# Minibinder variants against a histidine triad nucleotide-binding protein

The target is a histidine triad nucleotide-binding protein from candidate phyla bacteria. Its binding site consists mostly of loops, with contributions from helices and a strand, and combines hydrophobic side chains with several glutamates.

Target sequence: MASIFTKIISREIPAEIVYETDNLIAIKDINPKAKTHILIIPKKEIETINDLETEDREVLADLFFAAKKIASDLGISEGYKLQFNVGEKGGQEVFHIHLHLLSNI

The binder is a 69-residue minibinder that meets the site with two helices.

Starting sequence: SRAARQRSLLIKFKREFAEVQRTVDYYKEQVREAPPGEVAERARLERAVEMYFGFMADELADFQRRMRQ

A model of the two together, with the target as the first chain:
Amino acid sequence: MASIFTKIISREIPAEIVYETDNLIAIKDINPKAKTHILIIPKKEIETINDLETEDREVLADLFFAAKKIASDLGISEGYKLQFNVGEKGGQEVFHIHLHLLSNI
Amino acid sequence: SRAARQRSLLIKFKREFAEVQRTVDYYKEQVREAPPGEVAERARLERAVEMYFGFMADELADFQRRMRQ
Repeated sequence: MASIFTKIISREIPAEIVYETDNLIAIKDINPKAKTHILIIPKKEIETINDLETEDREVLADLFFAAKKIASDLGISEGYKLQFNVGEKGGQEVFHIHLHLLSNI
Repeated sequence: SRAARQRSLLIKFKREFAEVQRTVDYYKEQVREAPPGEVAERARLERAVEMYFGFMADELADFQRRMRQ
């Protein structure tokens, strides 16, 4: 099943895109939990953190470096939270892994 | 098992469908809040609503198909 994020990546449905590379896309969360709330999403379809394999190490690295760059570009380097929600009981709403970048500054 | 697979599919579908519904509600509110005279922006937002409704319909059809497998 293609996720909502898969359709956003293919541009089949719209989103507010703030950063994109060959391997990931970053979008604004439409229901923000902070003044800044960005979702950083690998283009590779991986459902949860529990589904990561060793070859996915670079995918994770790319997400965190994108977070650093986005935070710098937004002027929030002095304070932000990075968070994964893992599984339904961990609050995961879309089963395509994504890193939350949140800040109130 | 078939039953375990069907339960997993239902959980994922319900959560994603709820997220899509929240997204539709977001775009409908943006249409309502668009300043008078911003015709192109209103049209863009209305198209976003339509595209998300189309996605919802496709997701429901795909879910029903997978439940029969």

Binder helix 1 reaches from target Glu47, Glu88 and the Glu93–Phe95 loop across to target Ile30. Helix 2 covers the target's N-terminal region, including Met1, Ile4, Ile13 and Pro14. All structures and outcomes described here are computed predictions, not experimental measurements. Each variant is compared with the parent sequence, meaning the best design up to that point.

## Helix 1, from target Ile30 to the glutamates

The p.Tyr26Ala/p.Phe63Trp variant's affinity for the target is estimated to be far lower than that of the parent sequence. Binder Tyr26 rests against target Ile30 in the parent, while Phe63, on helix 2, has no consistent target contact. The variant cannot be placed reliably on the target. Removing the tyrosine ring may uncover Ile30, but the larger tryptophan could also contribute.

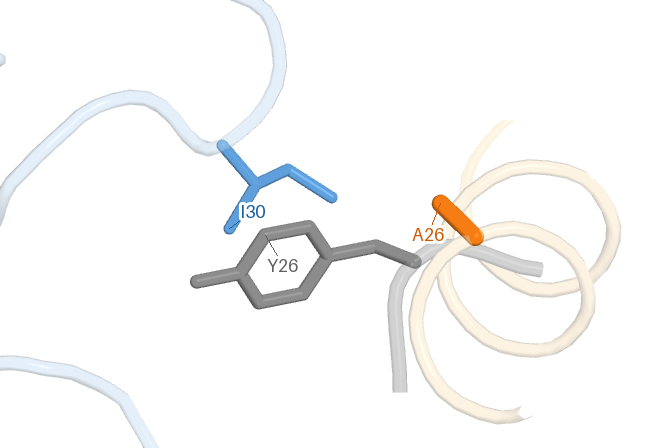
The p.Tyr26Ala mutation beside target Ile30, with the variant laid onto the parent's pose, the old side chain gray, the new one orange and the target's residues blue. Each close-up shows one of several predicted models, with close polar atoms joined by dashes; some don't hold up in repeat predictions, and the text doesn't count them.

Predicted binding deteriorates after p.Arg22Leu. Binder Arg22 forms a salt bridge with target Glu93, which leucine cannot do. The variant's binding geometry is uncertain, but a purely hydrophobic side chain probably suits this polar spot poorly.

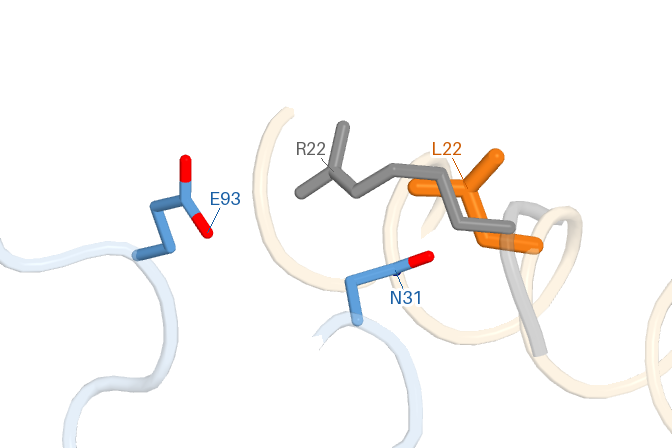
The p.Arg22Leu mutation with target Asn31 and Glu93.

In the model, p.Lys12Tyr looks like a much worse binder than the parent sequence. Binder Lys12 pairs with target Glu47 and lies against target Phe95. No dependable complex emerges with tyrosine, whose rigid ring may not fit where the slender, flexible lysine does.

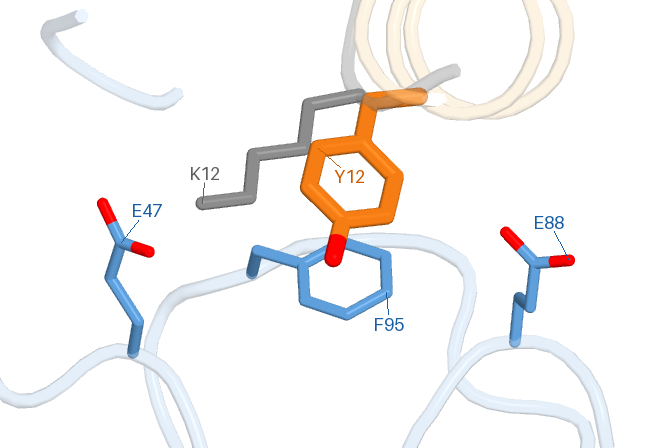
The p.Lys12Tyr mutation with target Glu47, Glu88 and Phe95.

As a variant of the parent sequence, p.Ile11His is predicted to be a weaker binder. Binder Ile11 leans on target Glu88. A flat, polar imidazole may reproduce that packing poorly, although the variant's placement is too uncertain to show it.

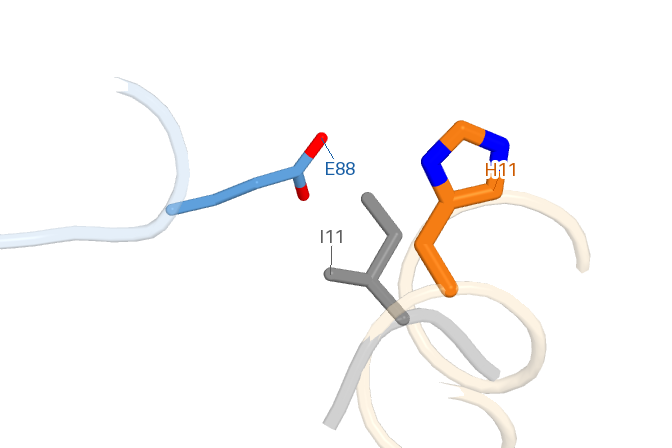
The p.Ile11His mutation beside target Glu88.

Modeling suggests that the binder retains its affinity upon p.Arg15Asn/p.Met51Leu. Binder Arg15 touches target Glu88, forms a salt bridge with Glu93 and hydrogen-bonds to the Gln92 backbone, whereas Asn15 only packs against Glu93. On helix 2, Leu51 keeps methionine's contact with target Pro14 but not Ile13, and binder Arg66 leaves target Met1. The contacts do not explain why these losses cost so little. Neither mutation is carried forward from this variant.

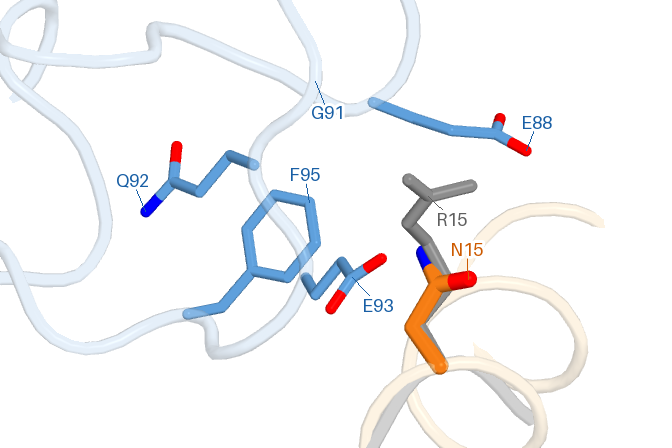
The p.Arg15Asn mutation with target Glu88, Gln92 and Glu93.

Set against the parent sequence, p.Lys12Glu/p.Glu16Phe is expected to bind more weakly. The first mutation replaces the positive partner of target Glu47 with a like charge. The second puts a bulky ring in place of binder Glu16, which touches target Ser3 and hydrogen-bonds to the Ile4 backbone. Either could be responsible, and there is no trustworthy structure to consult.

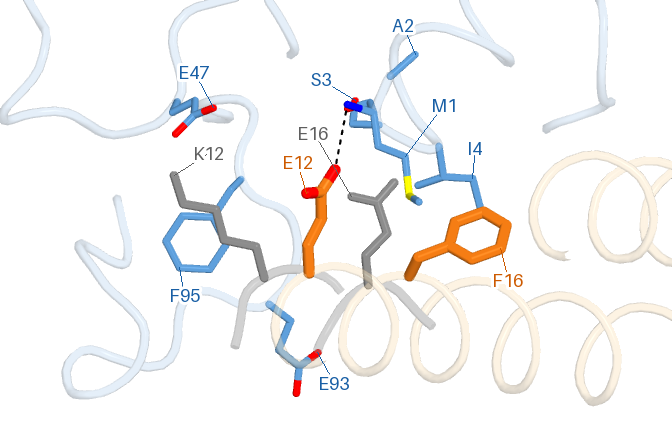
The p.Lys12Glu/p.Glu16Phe mutations with target Ser3, Ile4, Glu47 and Phe95.

The affinity of p.Arg15Met/p.Tyr26Asp is estimated to be far below the parent's. Methionine cannot make binder Arg15's salt bridge to target Glu93, and aspartate offers target Ile30 a short, charged group in place of a ring. The new contacts are unresolved. Since Arg15 has already been replaced without a net penalty, position 26 is the likelier cause, though it is not isolated.

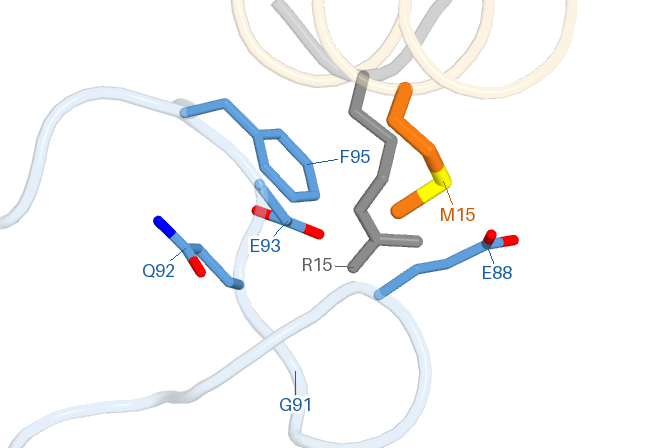
The p.Arg15Met mutation with target Glu88, Gln92 and Glu93.

Computed binding deteriorates sharply after p.Lys12Tyr/p.Glu16Phe. Aromatic rings replace the binder side chains that engage target Glu47 and the Ile4 backbone, and the model settles on no clear arrangement. Tyr12 alone is already very unfavorable, so this says little about Phe16.

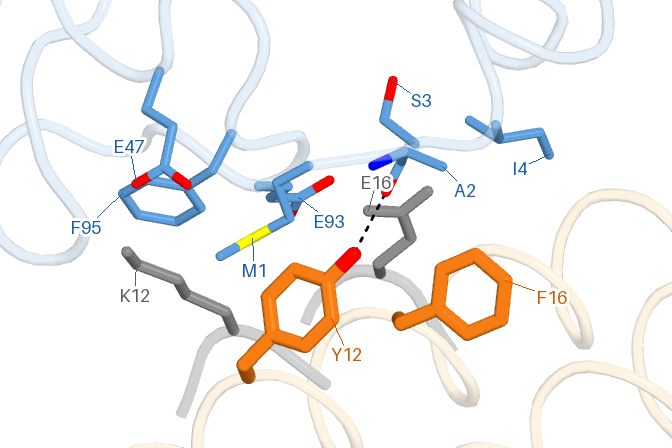
The p.Lys12Tyr/p.Glu16Phe mutations with target Ser3, Ile4, Glu47 and Phe95.

The p.Lys12Ile variant looks like a worse binder than the parent sequence in the prediction. Isoleucine might in principle pack against target Phe95, as lysine does, but no reliable pose supports that. Its branched, nonpolar bulk may be awkward beside target Glu47, to which it offers no polar partner.

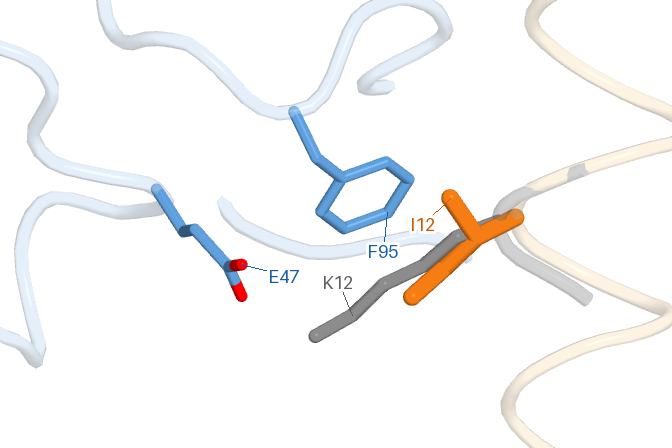
The p.Lys12Ile mutation with target Glu47 and Phe95.

## Both helices, around target Ile4, Ile30 and Val94

As a variant of the parent sequence, p.Glu19Asp/p.Arg22Met is a far weaker predicted binder. Binder Glu19 lies against target Val94, and aspartate keeps its charge while offering less carbon for packing. Methionine removes binder Arg22's pairing with target Glu93. Both changes may hurt, and the bound arrangement is left undefined.

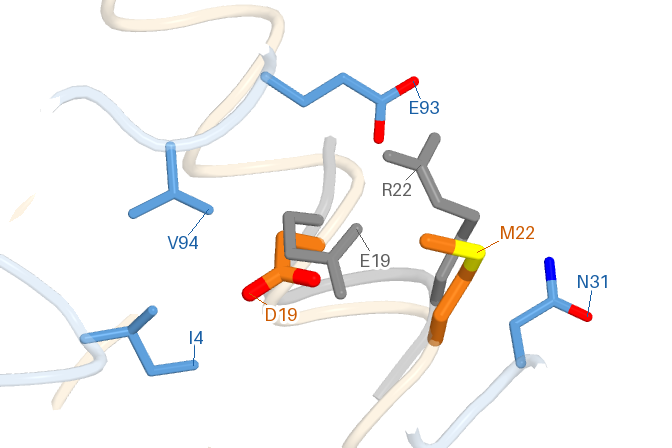
The p.Glu19Asp/p.Arg22Met mutations with target Ile4, Asn31, Glu93 and Val94.

Modeling suggests that the binder loses affinity upon p.Thr23Ile/p.Tyr26Leu. Binder Thr23 and Tyr26 both contact target Ile30. Aliphatic replacements seem chemically reasonable there, yet they yield no convincing complex, so shape may matter more than hydrophobicity alone.

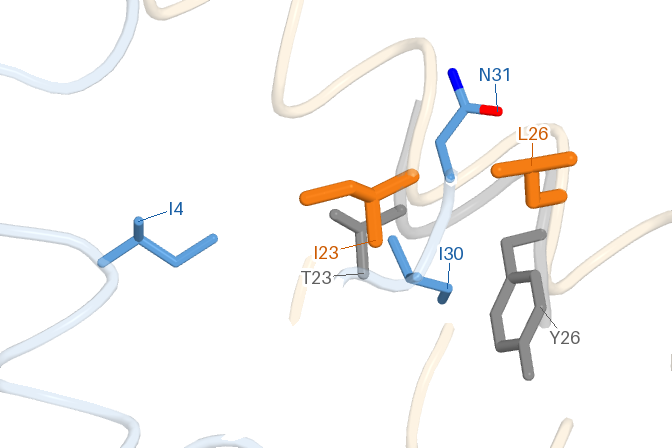
The p.Thr23Ile/p.Tyr26Leu mutations with target Ile4, Ile30 and Asn31.

Set against the parent sequence, p.Phe55Ile/p.Glu59Arg is modeled as a much weaker binder. On helix 2, Phe55 spans target Ile4, Lys7 and Ile13, and Glu59 touches target Met1. Isoleucine may lack the ring's reach, and arginine may crowd Met1, but the variant's position is too doubtful to tell. The parent is still the starting sequence.

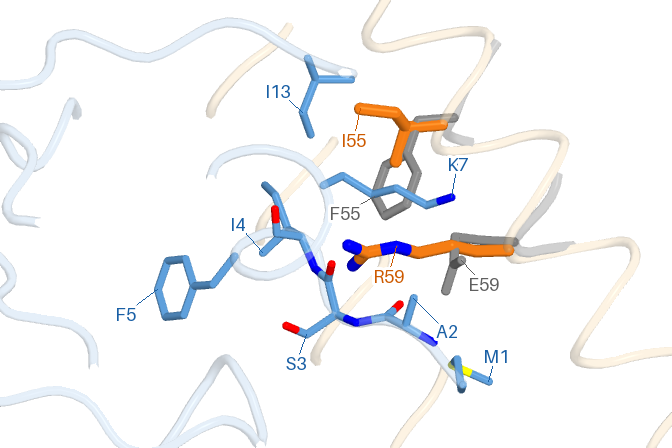
The p.Phe55Ile/p.Glu59Arg variant laid onto the parent's pose, with target Met1, Ile4, Lys7 and Ile13.

The p.Glu19Phe variant's affinity is estimated to be far higher than that of the parent sequence. Where glutamate reaches only target Val94, binder Phe19 packs against target Ile4, Phe5 and Val94. The gain plausibly comes from filling a hydrophobic patch with a ring while removing a charge from it. Nearby, binder Glu16 gains a backbone-to-backbone hydrogen bond with target Glu93, and target Ser3 trades binder Glu16 for Phe55. Binder Met51 loses target Ile13, and binder Arg66 loses target Met1. This variant becomes the parent sequence.

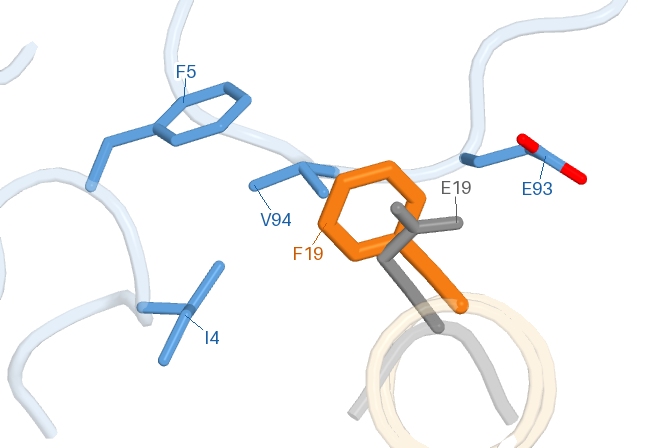
The p.Glu19Phe mutation with target Ile4, Phe5, Glu93 and Val94.

Predicted binding improves after p.Glu59Ser. Binder residue 59 touches target Met1 both before and after, so the contacts do not explain the gain. A small, uncharged side chain may simply sit more easily beside the methionine. Ser59 joins Phe19 in the parent sequence.

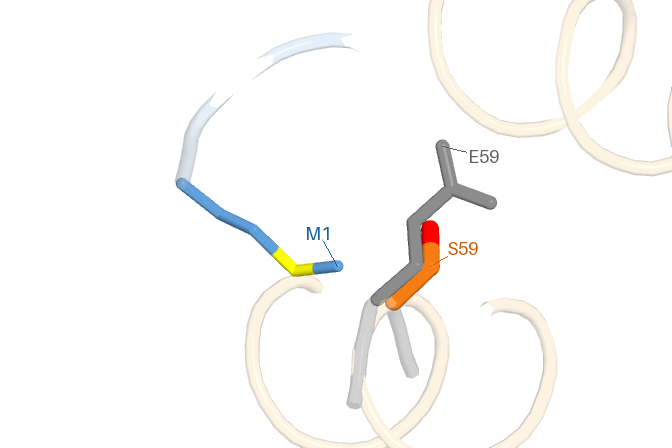
The p.Glu59Ser mutation beside target Met1.

## Along the target's Glu93–Phe95 loop

In the model, p.Arg22His looks like neither a better nor a worse binder than the parent sequence. Binder His22 gives up the salt bridge to target Glu93 and rests against target Asn31. Meanwhile, binder Arg15 picks up target Phe95, and binder Phe19 picks up Glu93. In this background, a polar residue making other contacts apparently compensates for the ion pair. The parent keeps Arg22.

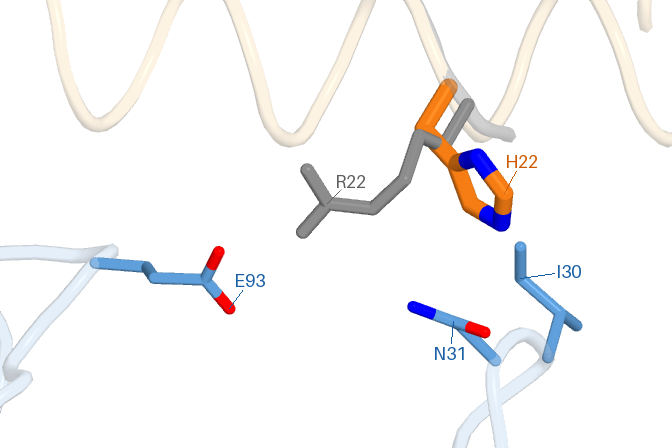
The p.Arg22His mutation with target Ile30, Asn31 and Glu93.

As a variant of the parent sequence, p.Arg15Gly/p.Met51Leu is predicted to be a stronger binder. In this parent, Arg15 contacts target Glu88 and Glu93 and hydrogen-bonds to the Gln92 backbone, without a salt bridge. Gly15 only grazes Glu93, while Leu51 preserves methionine's contact with target Pro14. Binder Ile11 gains target Phe95, and binder Thr23 loses target Ile30. Removing the long arginine may let helix 1 settle differently, despite glycine's usual cost to a helix, but neither mutation is tested alone. Both enter the parent sequence.

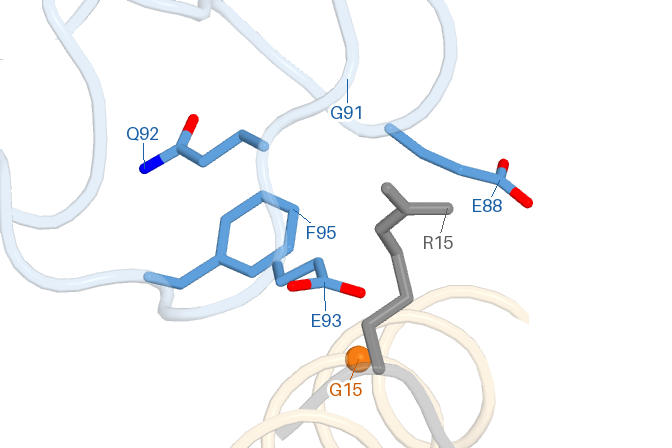
The p.Arg15Gly mutation with target Glu88, Gln92, Glu93 and Phe95.

Modeling suggests that the binder keeps its affinity upon p.Phe19Tyr. Binder Phe19 now reaches target Leu39 as well as Ile4, Phe5 and Val94, and tyrosine holds all of these except Leu39. The shared aromatic ring appears to be what matters, with no net benefit from the hydroxyl. Phe19 stays.

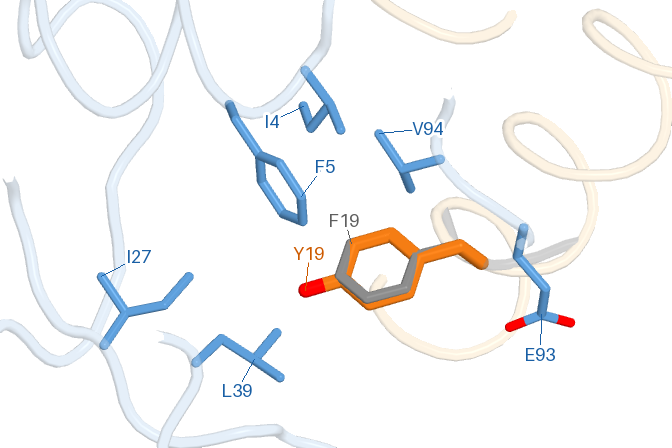
The p.Phe19Tyr mutation with target Ile4, Phe5, Leu39 and Val94.

Set against the parent sequence, p.Ile11Val/p.Lys12Ser is expected to be a roughly equivalent binder. Val11 maintains isoleucine's contacts with target Glu88 and Phe95. Ser12 still touches Phe95 but loses lysine's salt bridge to target Glu47, which therefore seems dispensable here. Small, polar serine may fit where tyrosine and isoleucine do not, or this parent may be more forgiving. Neither mutation is adopted.

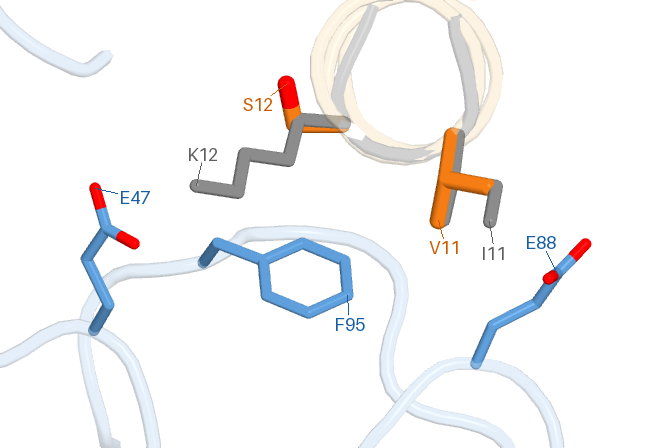
The p.Ile11Val/p.Lys12Ser mutations with target Glu47, Glu88 and Phe95.

The p.Arg22Lys variant's affinity is estimated to be close to that of the parent sequence. Lysine preserves the positive charge and the salt bridge to target Glu93, and losing arginine's contact with target Asn31 has little apparent cost. The parent is unchanged.

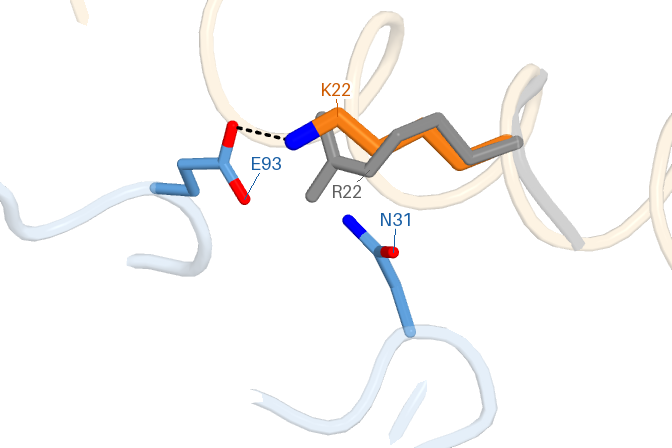
The p.Arg22Lys mutation with target Asn31 and Glu93.

## The interface as a whole

The best design in the series carries p.Arg15Gly/p.Glu19Phe/p.Met51Leu/p.Glu59Ser. It is predicted to bind far better than the starting sequence, and its interface is modeled with confidence.

Final sequence: SRAARQRSLLIKFKGEFAFVQRTVDYYKEQVREAPPGEVAERARLERAVELYFGFMADSLADFQRRMRQ

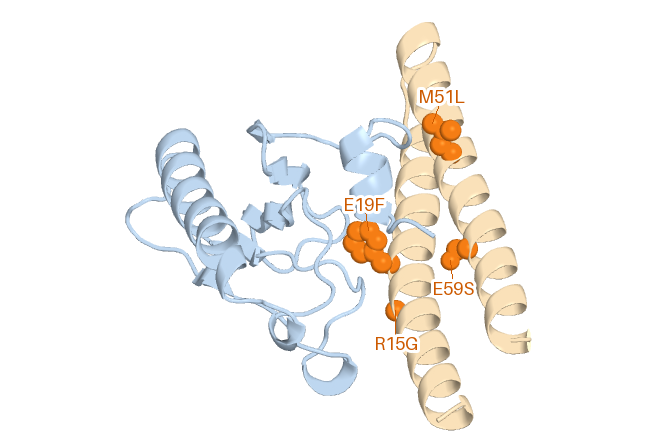
The whole final complex, with the target pale blue, the binder pale orange and the side chains that differ from the start as orange spheres.

Above all, the predictions favor an aromatic ring at binder position 19, either phenylalanine or tyrosine, against target Ile4, Phe5 and Val94. The modeled hydrophobic interface continues through binder Val20, Tyr52 and Phe55, all on target Ile4, with both rings also covering target Ile13. Binder Leu51 and Tyr52 meet target Pro14, and binder Tyr26 covers target Ile30. Binder Glu16 and Tyr52 add hydrogen bonds to the target backbone. Keeping Glu16, Tyr26 and Phe55 is prudent, although the evidence against replacing them comes only from paired mutations, and Val20 and Tyr52 are untested.

Around that core, the predictions favor a polar or basic residue at binder position 22, an aliphatic one at 11, lysine or serine at 12, and serine over glutamate at 59. Glycine at 15 is favored in combination with leucine at 51. Individual salt bridges appear replaceable in the designs that carry Phe19.

The predictions argue against an acid at binder position 19, histidine at 11, bulky hydrophobic residues at 12 and nonpolar ones at 22. Added hydrophobic bulk is favored where it meets the target's hydrophobic patch, and disfavored where it faces target Glu47 or displaces the polar partner of target Glu93 and Asn31.